# Editing a minibinder against an ABM domain-containing protein

Target, an ABM domain-containing protein: MTTSRLVADLEPPYYTAVFTSLRPDNPEGYAETSEHMQEIVKQIPGFLGYESARTPGGIGITVAYFRDEESLTAWRQNAEHQSAQRRGREQWYDAYSLHIGKVERSYSFERE

Starting binder, 64 residues: NSSYYEFSKRQIEMILDMLKRLAERTGSPGIMEFYEEIKAAFEENGTADNGDLFWALLLLMHSQ

Here is the predicted structure of the unmutated complex.
């Protein structure tokens, strides 16, 4: 059926990082989630899951969820540091943004 | 500060495998170069730059 489920039923407060990108020649056939990816991210302390989607024409969005600020900070500092030092990696995107938020309330629904 | 989280050799091998597959699927020279940089460091030193590994994970998550 579907290859992914929404990250749901997290008890607030928790933290989210939203990575959004633009890439005009976004290739079709993105890599599907593998058991290896899930195995790695489950081992990272405080990482609660992620959701990702993109359009064929260029916008991509990934939302990652973290238990606490410390877990998010460790991940964010490494990613931001590398982006600033490795300008070549930004050649993959025309633009990107990262938004950090604390989630105070959430709710979800899933039809059975 | 490179000591927030240390990836195991097994984790680095898994990241490299996923990056290689992504580079092949997308045909992206940039992703292939990134893969080759991490692979070279891993083969030479038994580890790779922590920031590169976290960036690789972000890229892989974002490429689903």

The site spanned target helices bearing M37, I40 and W75, strands bearing F19 and T62, and nearby loops. The binder's third helix lay against these helices and strands, while its first covered target H36 to Q43. All structures and binding effects were computed rather than measured, and may be mistaken.

Each step edited the best binder so far, called the working design, and was compared with it.

## Step 1: Y4->K + H62->Q

Binder Y4 had no steady contact. H62, in helix 3, packed against target F19, Y93 and neighbours, and hydrogen-bonded to S21 and T62. The pair was predicted to underperform the working design. Q62 kept those bonds but packed only on F19, and K4 found no partner. Lost packing may explain the result, although neither edit was isolated.

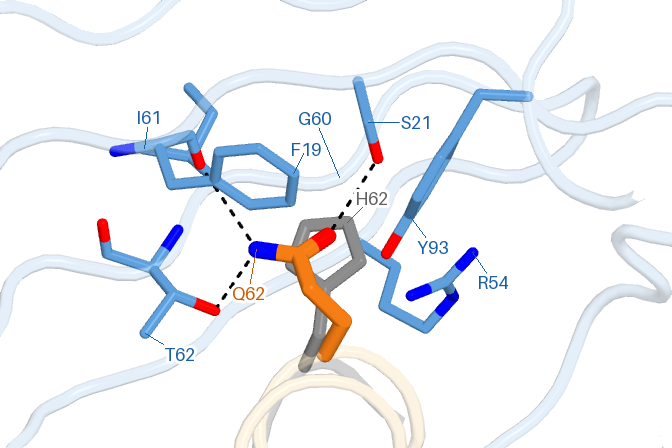
H62->Q near target F19, S21 and T62, with the old side chain gray, the new one orange and target residues blue. Here and below, any dashes link polar atoms that lie close in one sampled model; the description keeps to bonds found in a majority of the models.

## Step 2: Y5->I

Y5, in the binder's opening loop, rested on target I44 and P45. Owing to the edit, the modelled complex weakened. I5 reached the same residues, while binder L57 lost target W75. A branched side chain perhaps covered this patch less well than a flat ring.

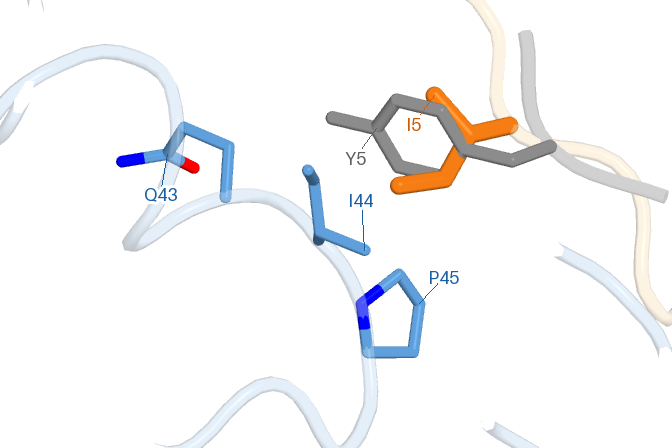
Y5->I beside target Q43, I44 and P45.

## Step 3: T26->S

T26, in binder helix 1, packed against target P27. The variant and the working design were computed to be about equivalent. S26 only grazed P27, while binder L22 and S63 picked up target Y30. The methyl group seemed dispensable, but the edit was not kept.

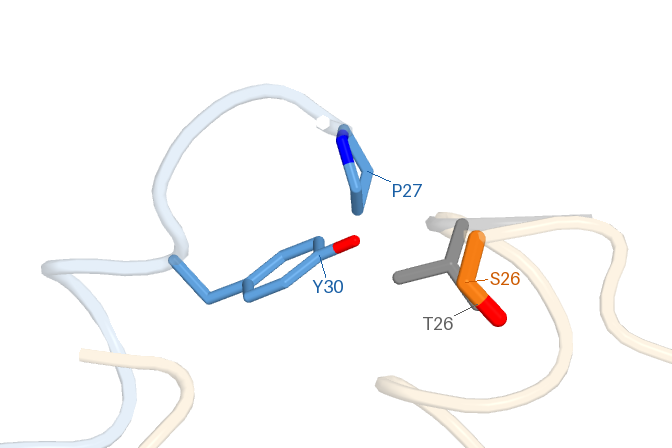
T26->S beside target P27 and Y30.

## Step 4: L22->F + D49->N

L22, in binder helix 1, had no steady partner, and loop residue D49 hydrogen-bonded to target Q82. The variant showed little change in predicted affinity and was set aside. F22 packed on target Y30 and binder R25 paired with target E32, but N49 lost the bond. Gains and losses may have cancelled.

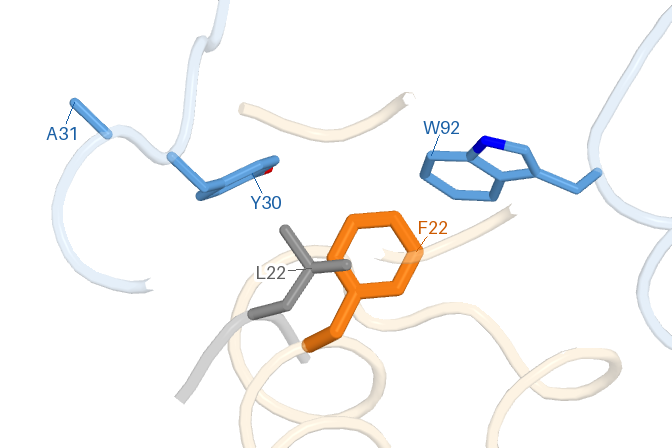
L22->F near target Y30, A31 and W92.

## Step 5: Y4->P

Binder Y4 still lacked a steady contact. With proline there, the modelled association seemed to hold, and the edit was not adopted. P4 also found no partner, suggesting that the position contributed little in this design.

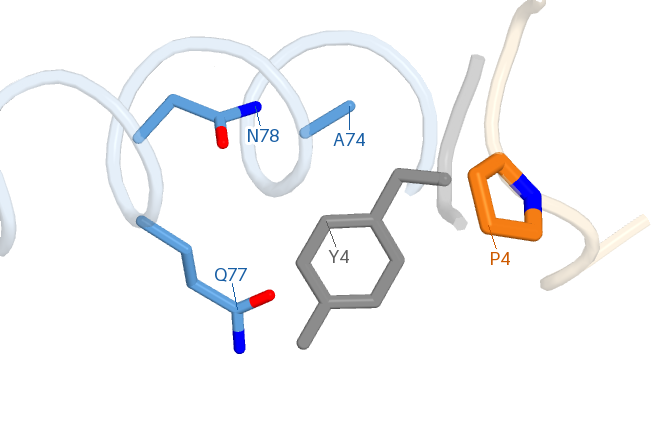
Y4->P near target A74, Q77 and N78.

## Step 6: Y5->A + H62->F

Binder Y5 covered target I44 and P45, and H62 bonded to target S21 and T62. In the presence of both edits, predicted binding appeared diminished. A5 touched only target Q43, while F62 packed on target F19, T62 and W75 without histidine's bonds to S21 and T62. Either loss could have been responsible.

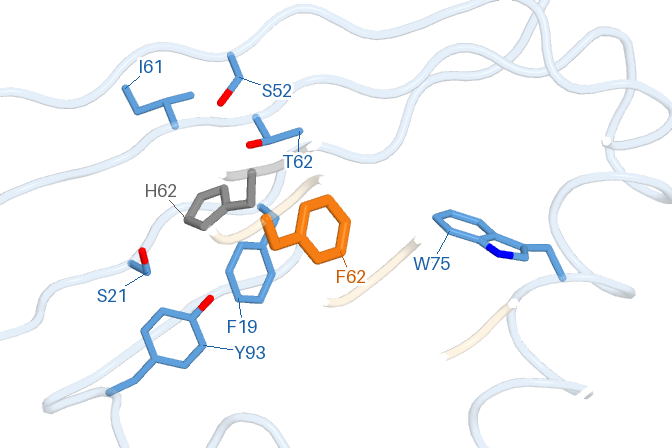
H62->F among target F19, S21, T62 and W75.

## Step 7: G51->N

G51, in binder helix 3, lay just within reach of target N78 and Q82. The substitution roughly matched the working design in the prediction and was not retained. N51 packed on N78, a small polar contact that apparently added little.

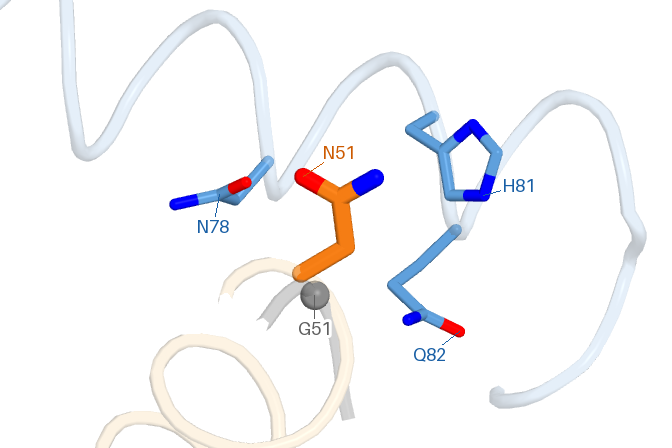
G51->N near target N78, H81 and Q82.

## Step 8: Q11->Y

Q11, in binder helix 1, hydrogen-bonded to target Q43. After the edit, the modelled complex stayed about as strong, so glutamine remained. Y11 packed on target E39, I40 and Q43, while binder M14 lost E39. New packing seemingly just offset what was surrendered.

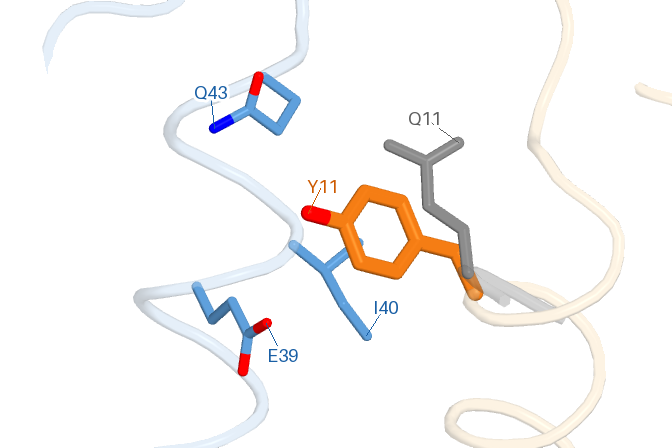
Q11->Y against target E39, I40 and Q43.

## Step 9: T26->S + G30->K

Binder T26 packed on target P27, and G30, in helix 2, scarcely reached target W92. The pair was computed to be better and became the working design. S26 only brushed P27, but K30 lay against W92 and hydrogen-bonded to the backbone of target Q91. Since T26->S alone had been neutral, lysine probably supplied the gain, its long chain spanning a gap that glycine could not.

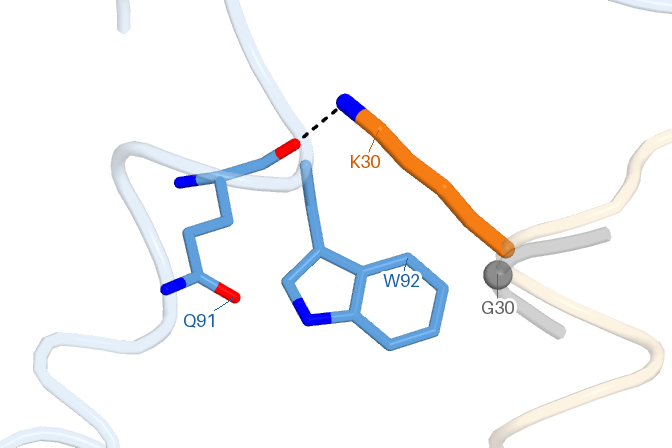
G30->K beside target Q91 and W92.

## Step 10: R21->Y + F54->Y

R21, in binder helix 1, had no steady contact, and F54, in helix 3, packed on target W75 and N78. Predicted affinity was essentially unchanged, and neither edit was kept. Y21 reached target Y30, and Y54 retained phenylalanine's partners. The extra hydroxyl seemed tolerated but formed no bond with the target.

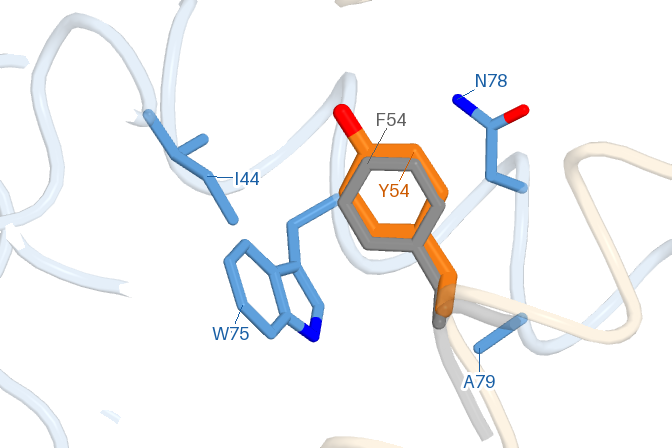
F54->Y among target I44, W75, N78 and A79.

## Step 11: H62->D

Binder H62 packed around target F19, hydrogen-bonded to S21 and T62, and made a backbone bond with R54. With aspartate, the modelled association seemed to improve, and the edit was carried forward. D62 kept those bonds, added one to target Y93, and formed salt bridges with target R23 and R54. Its negative charge, which histidine, glutamine and phenylalanine all lack, probably suited the two arginines.

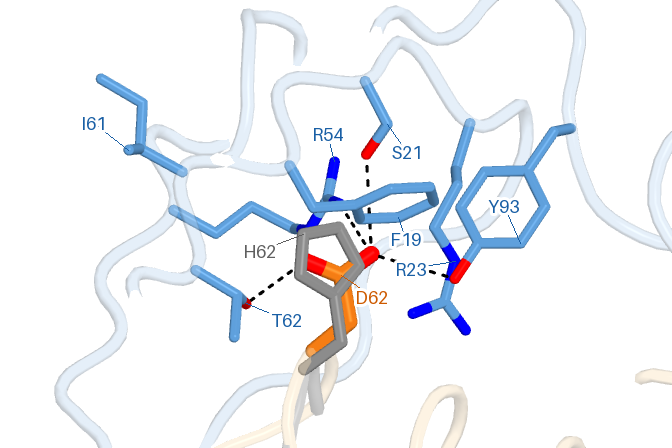
H62->D among target S21, R23, R54, T62 and Y93.

## Step 12: M61->N

M61, in binder helix 3, nestled among target M37, F47, Y50 and W75, with a backbone bond to S52. In the presence of asparagine, predicted binding appeared drastically diminished. No reliable bound structure emerged, so new contacts could not be read. A short polar amide was presumably a poor substitute for flexible methionine in this hydrophobic pocket.

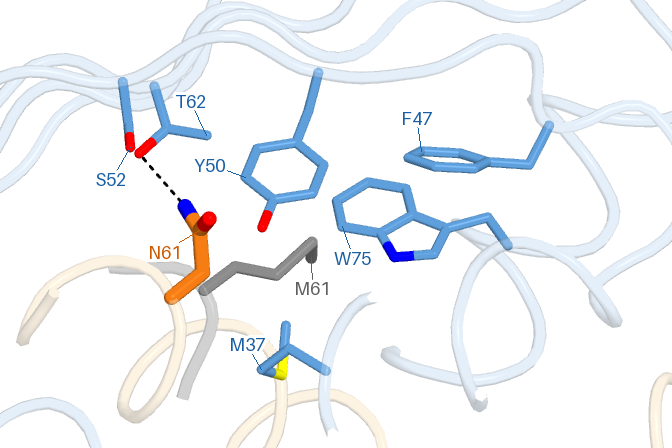
M61->N among target M37, F47, Y50 and W75.

## Step 13: R25->D + K30->E

R25, in binder helix 1, skimmed target E28, G29 and Y30, while binder K30 now packed on target Q91. The pair was predicted to underperform the working design. D25 hardly met target Y30, and E30 still touched Q91. Repulsion from target E28 and E32 was a possible cause, but the two charge reversals were not separated.

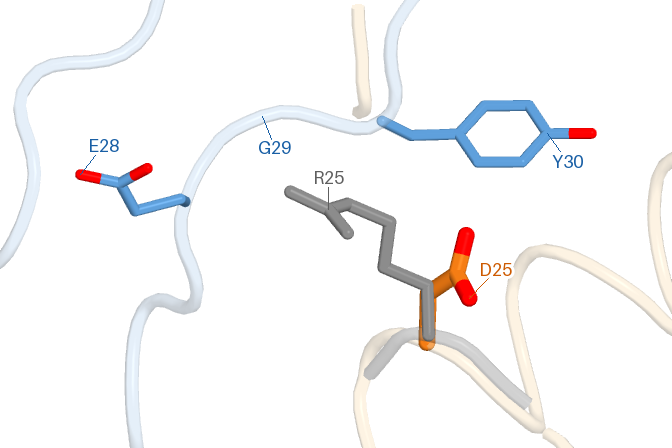
R25->D near target E28, G29 and Y30.

## Step 14: Y5->K

Binder Y5 still rested on target I44 and P45. Owing to this edit, the modelled complex weakened sharply. K5 made no steady contact, and binder N50, W55 and L59 each lost a partner. Together with the isoleucine and alanine variants, this suggested that the nonpolar patch favored a broad ring.

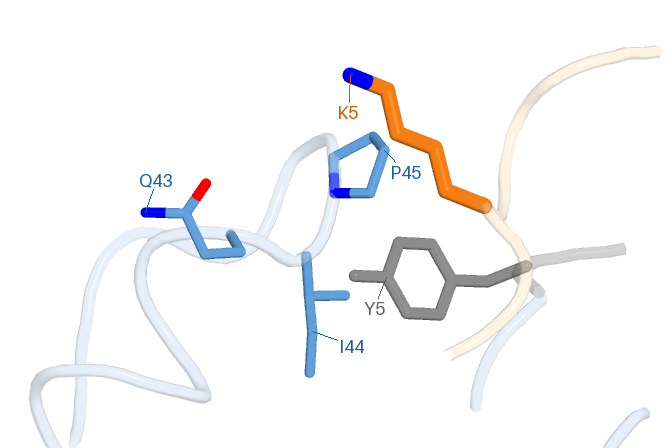
Y5->K near target Q43, I44 and P45.

## Step 15: L60->I + S63->M

In binder helix 3, L60 packed on target M37, and S63 hydrogen-bonded to target R23 and touched P27. The variant was computed to be worse than the working design. I60 kept M37, while M63 packed on target R23 and Y93 without serine's bond. Binder D62 also lost its salt bridge to R23. Disruption of this polar network was a plausible cause, though isoleucine may have contributed.

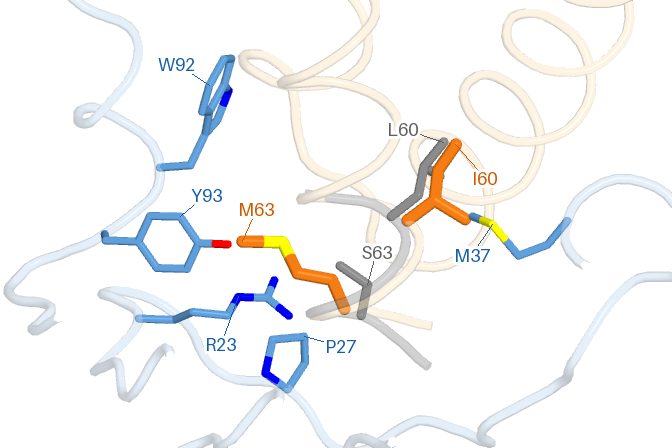
S63->M and L60->I near target R23, M37 and Y93.

## Step 16: R10->Q + S26->F

R10, in binder helix 1, formed a salt bridge with target E39, and S26 grazed target D25 and Y30. The variant showed a loss in predicted affinity. Neutral Q10 had no steady partner, while F26 packed on target P27 and Y30. The missing charge pair may have outweighed that packing, or the ring itself may have fitted poorly.

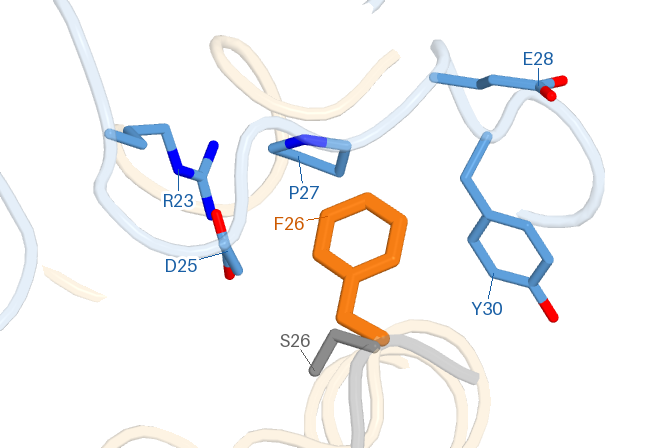
S26->F near target D25, P27 and Y30.

## Step 17: L58->F

L58, in binder helix 3, packed on target F19. With phenylalanine, the modelled association seemed to improve, giving a new working design. F58 contacted both F19 and target Y93, probably filling this aromatic corner more fully. Some contacts lapsed, including binder D62's bond to target S21, but binder Y4 settled onto target I44 and P45.

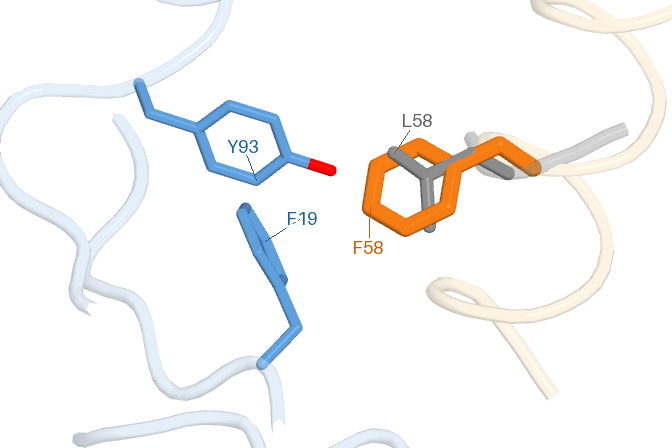
L58->F beside target F19 and Y93.

## Step 18: I31->E + F54->W

I31, in binder helix 2, lightly touched target W92, and F54 packed on target I44, W75, N78 and A79. In the presence of both edits, predicted binding appeared diminished. E31 gained a salt bridge with target R23, but W54 lost A79, and binder Y4 lost contacts with target I44, P45 and A74. The larger ring may have crowded Y4, although its effect was not isolated.

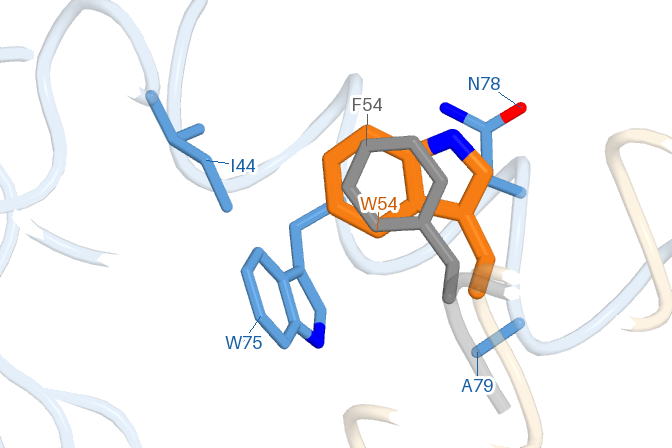
F54->W among target I44, W75, N78 and A79.

## Step 19: Y4->I

Binder Y4 now packed on target I44, P45, A74, W75 and N78, and hydrogen-bonded to the P45 backbone. The substitution was predicted to underperform the working design. I4 made no steady contact. Proline had been tolerated while this position was idle, so tyrosine apparently mattered only once it engaged the target.

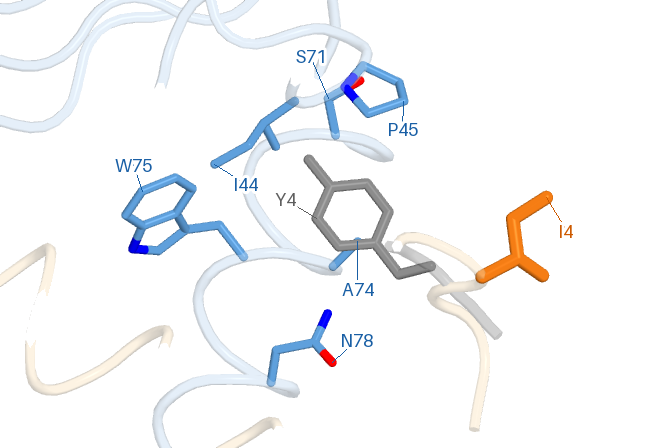
Y4->I near target I44, P45, A74 and W75.

## The final design

The best design came from step 17 and carried T26->S + G30->K + L58->F + H62->D. It was predicted to bind far better than the starting binder, with a confidently modelled interface.

Final binder: NSSYYEFSKRQIEMILDMLKRLAERSGSPKIMEFYEEIKAAFEENGTADNGDLFWALFLLMDSQ

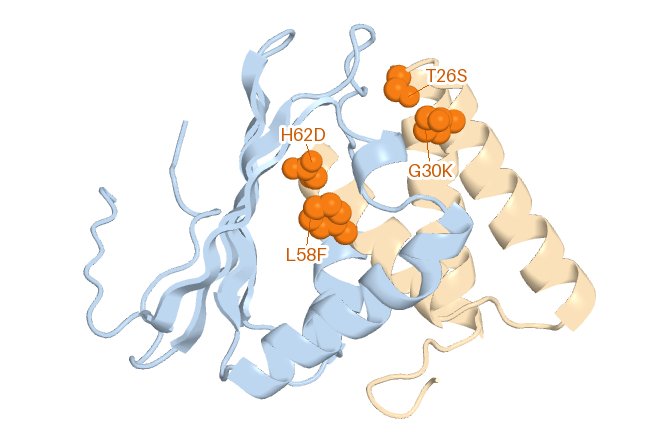
The final complex, with the target pale blue, the binder pale orange and the side chains that differ from the start shown as orange spheres.

## What this target wants from a binder

The predictions favored a hydrophobic third helix, with binder M61 in the pocket of target M37, F47, Y50 and W75, F58 against target F19 and Y93, and phenylalanine or tyrosine at binder position 54 over target W75. Binder M14, M18, W55 and L57 also packed at the interface but were never edited.

Beside that core, they favored an acid at binder position 62, facing target R23 and R54. Tyrosines at binder positions 4 and 5 suited the I44 and P45 patch, and lysine at binder position 30 suited target Q91 and W92. Evidence for keeping binder R10, R25 and S63 was weaker, coming only from paired edits.

The clearest things to avoid were a short polar side chain at binder position 61 and lysine in place of the ring at position 5. Extra packing at the rim, as from binder positions 11, 21, 22 and 51, brought no evident gain in predicted binding.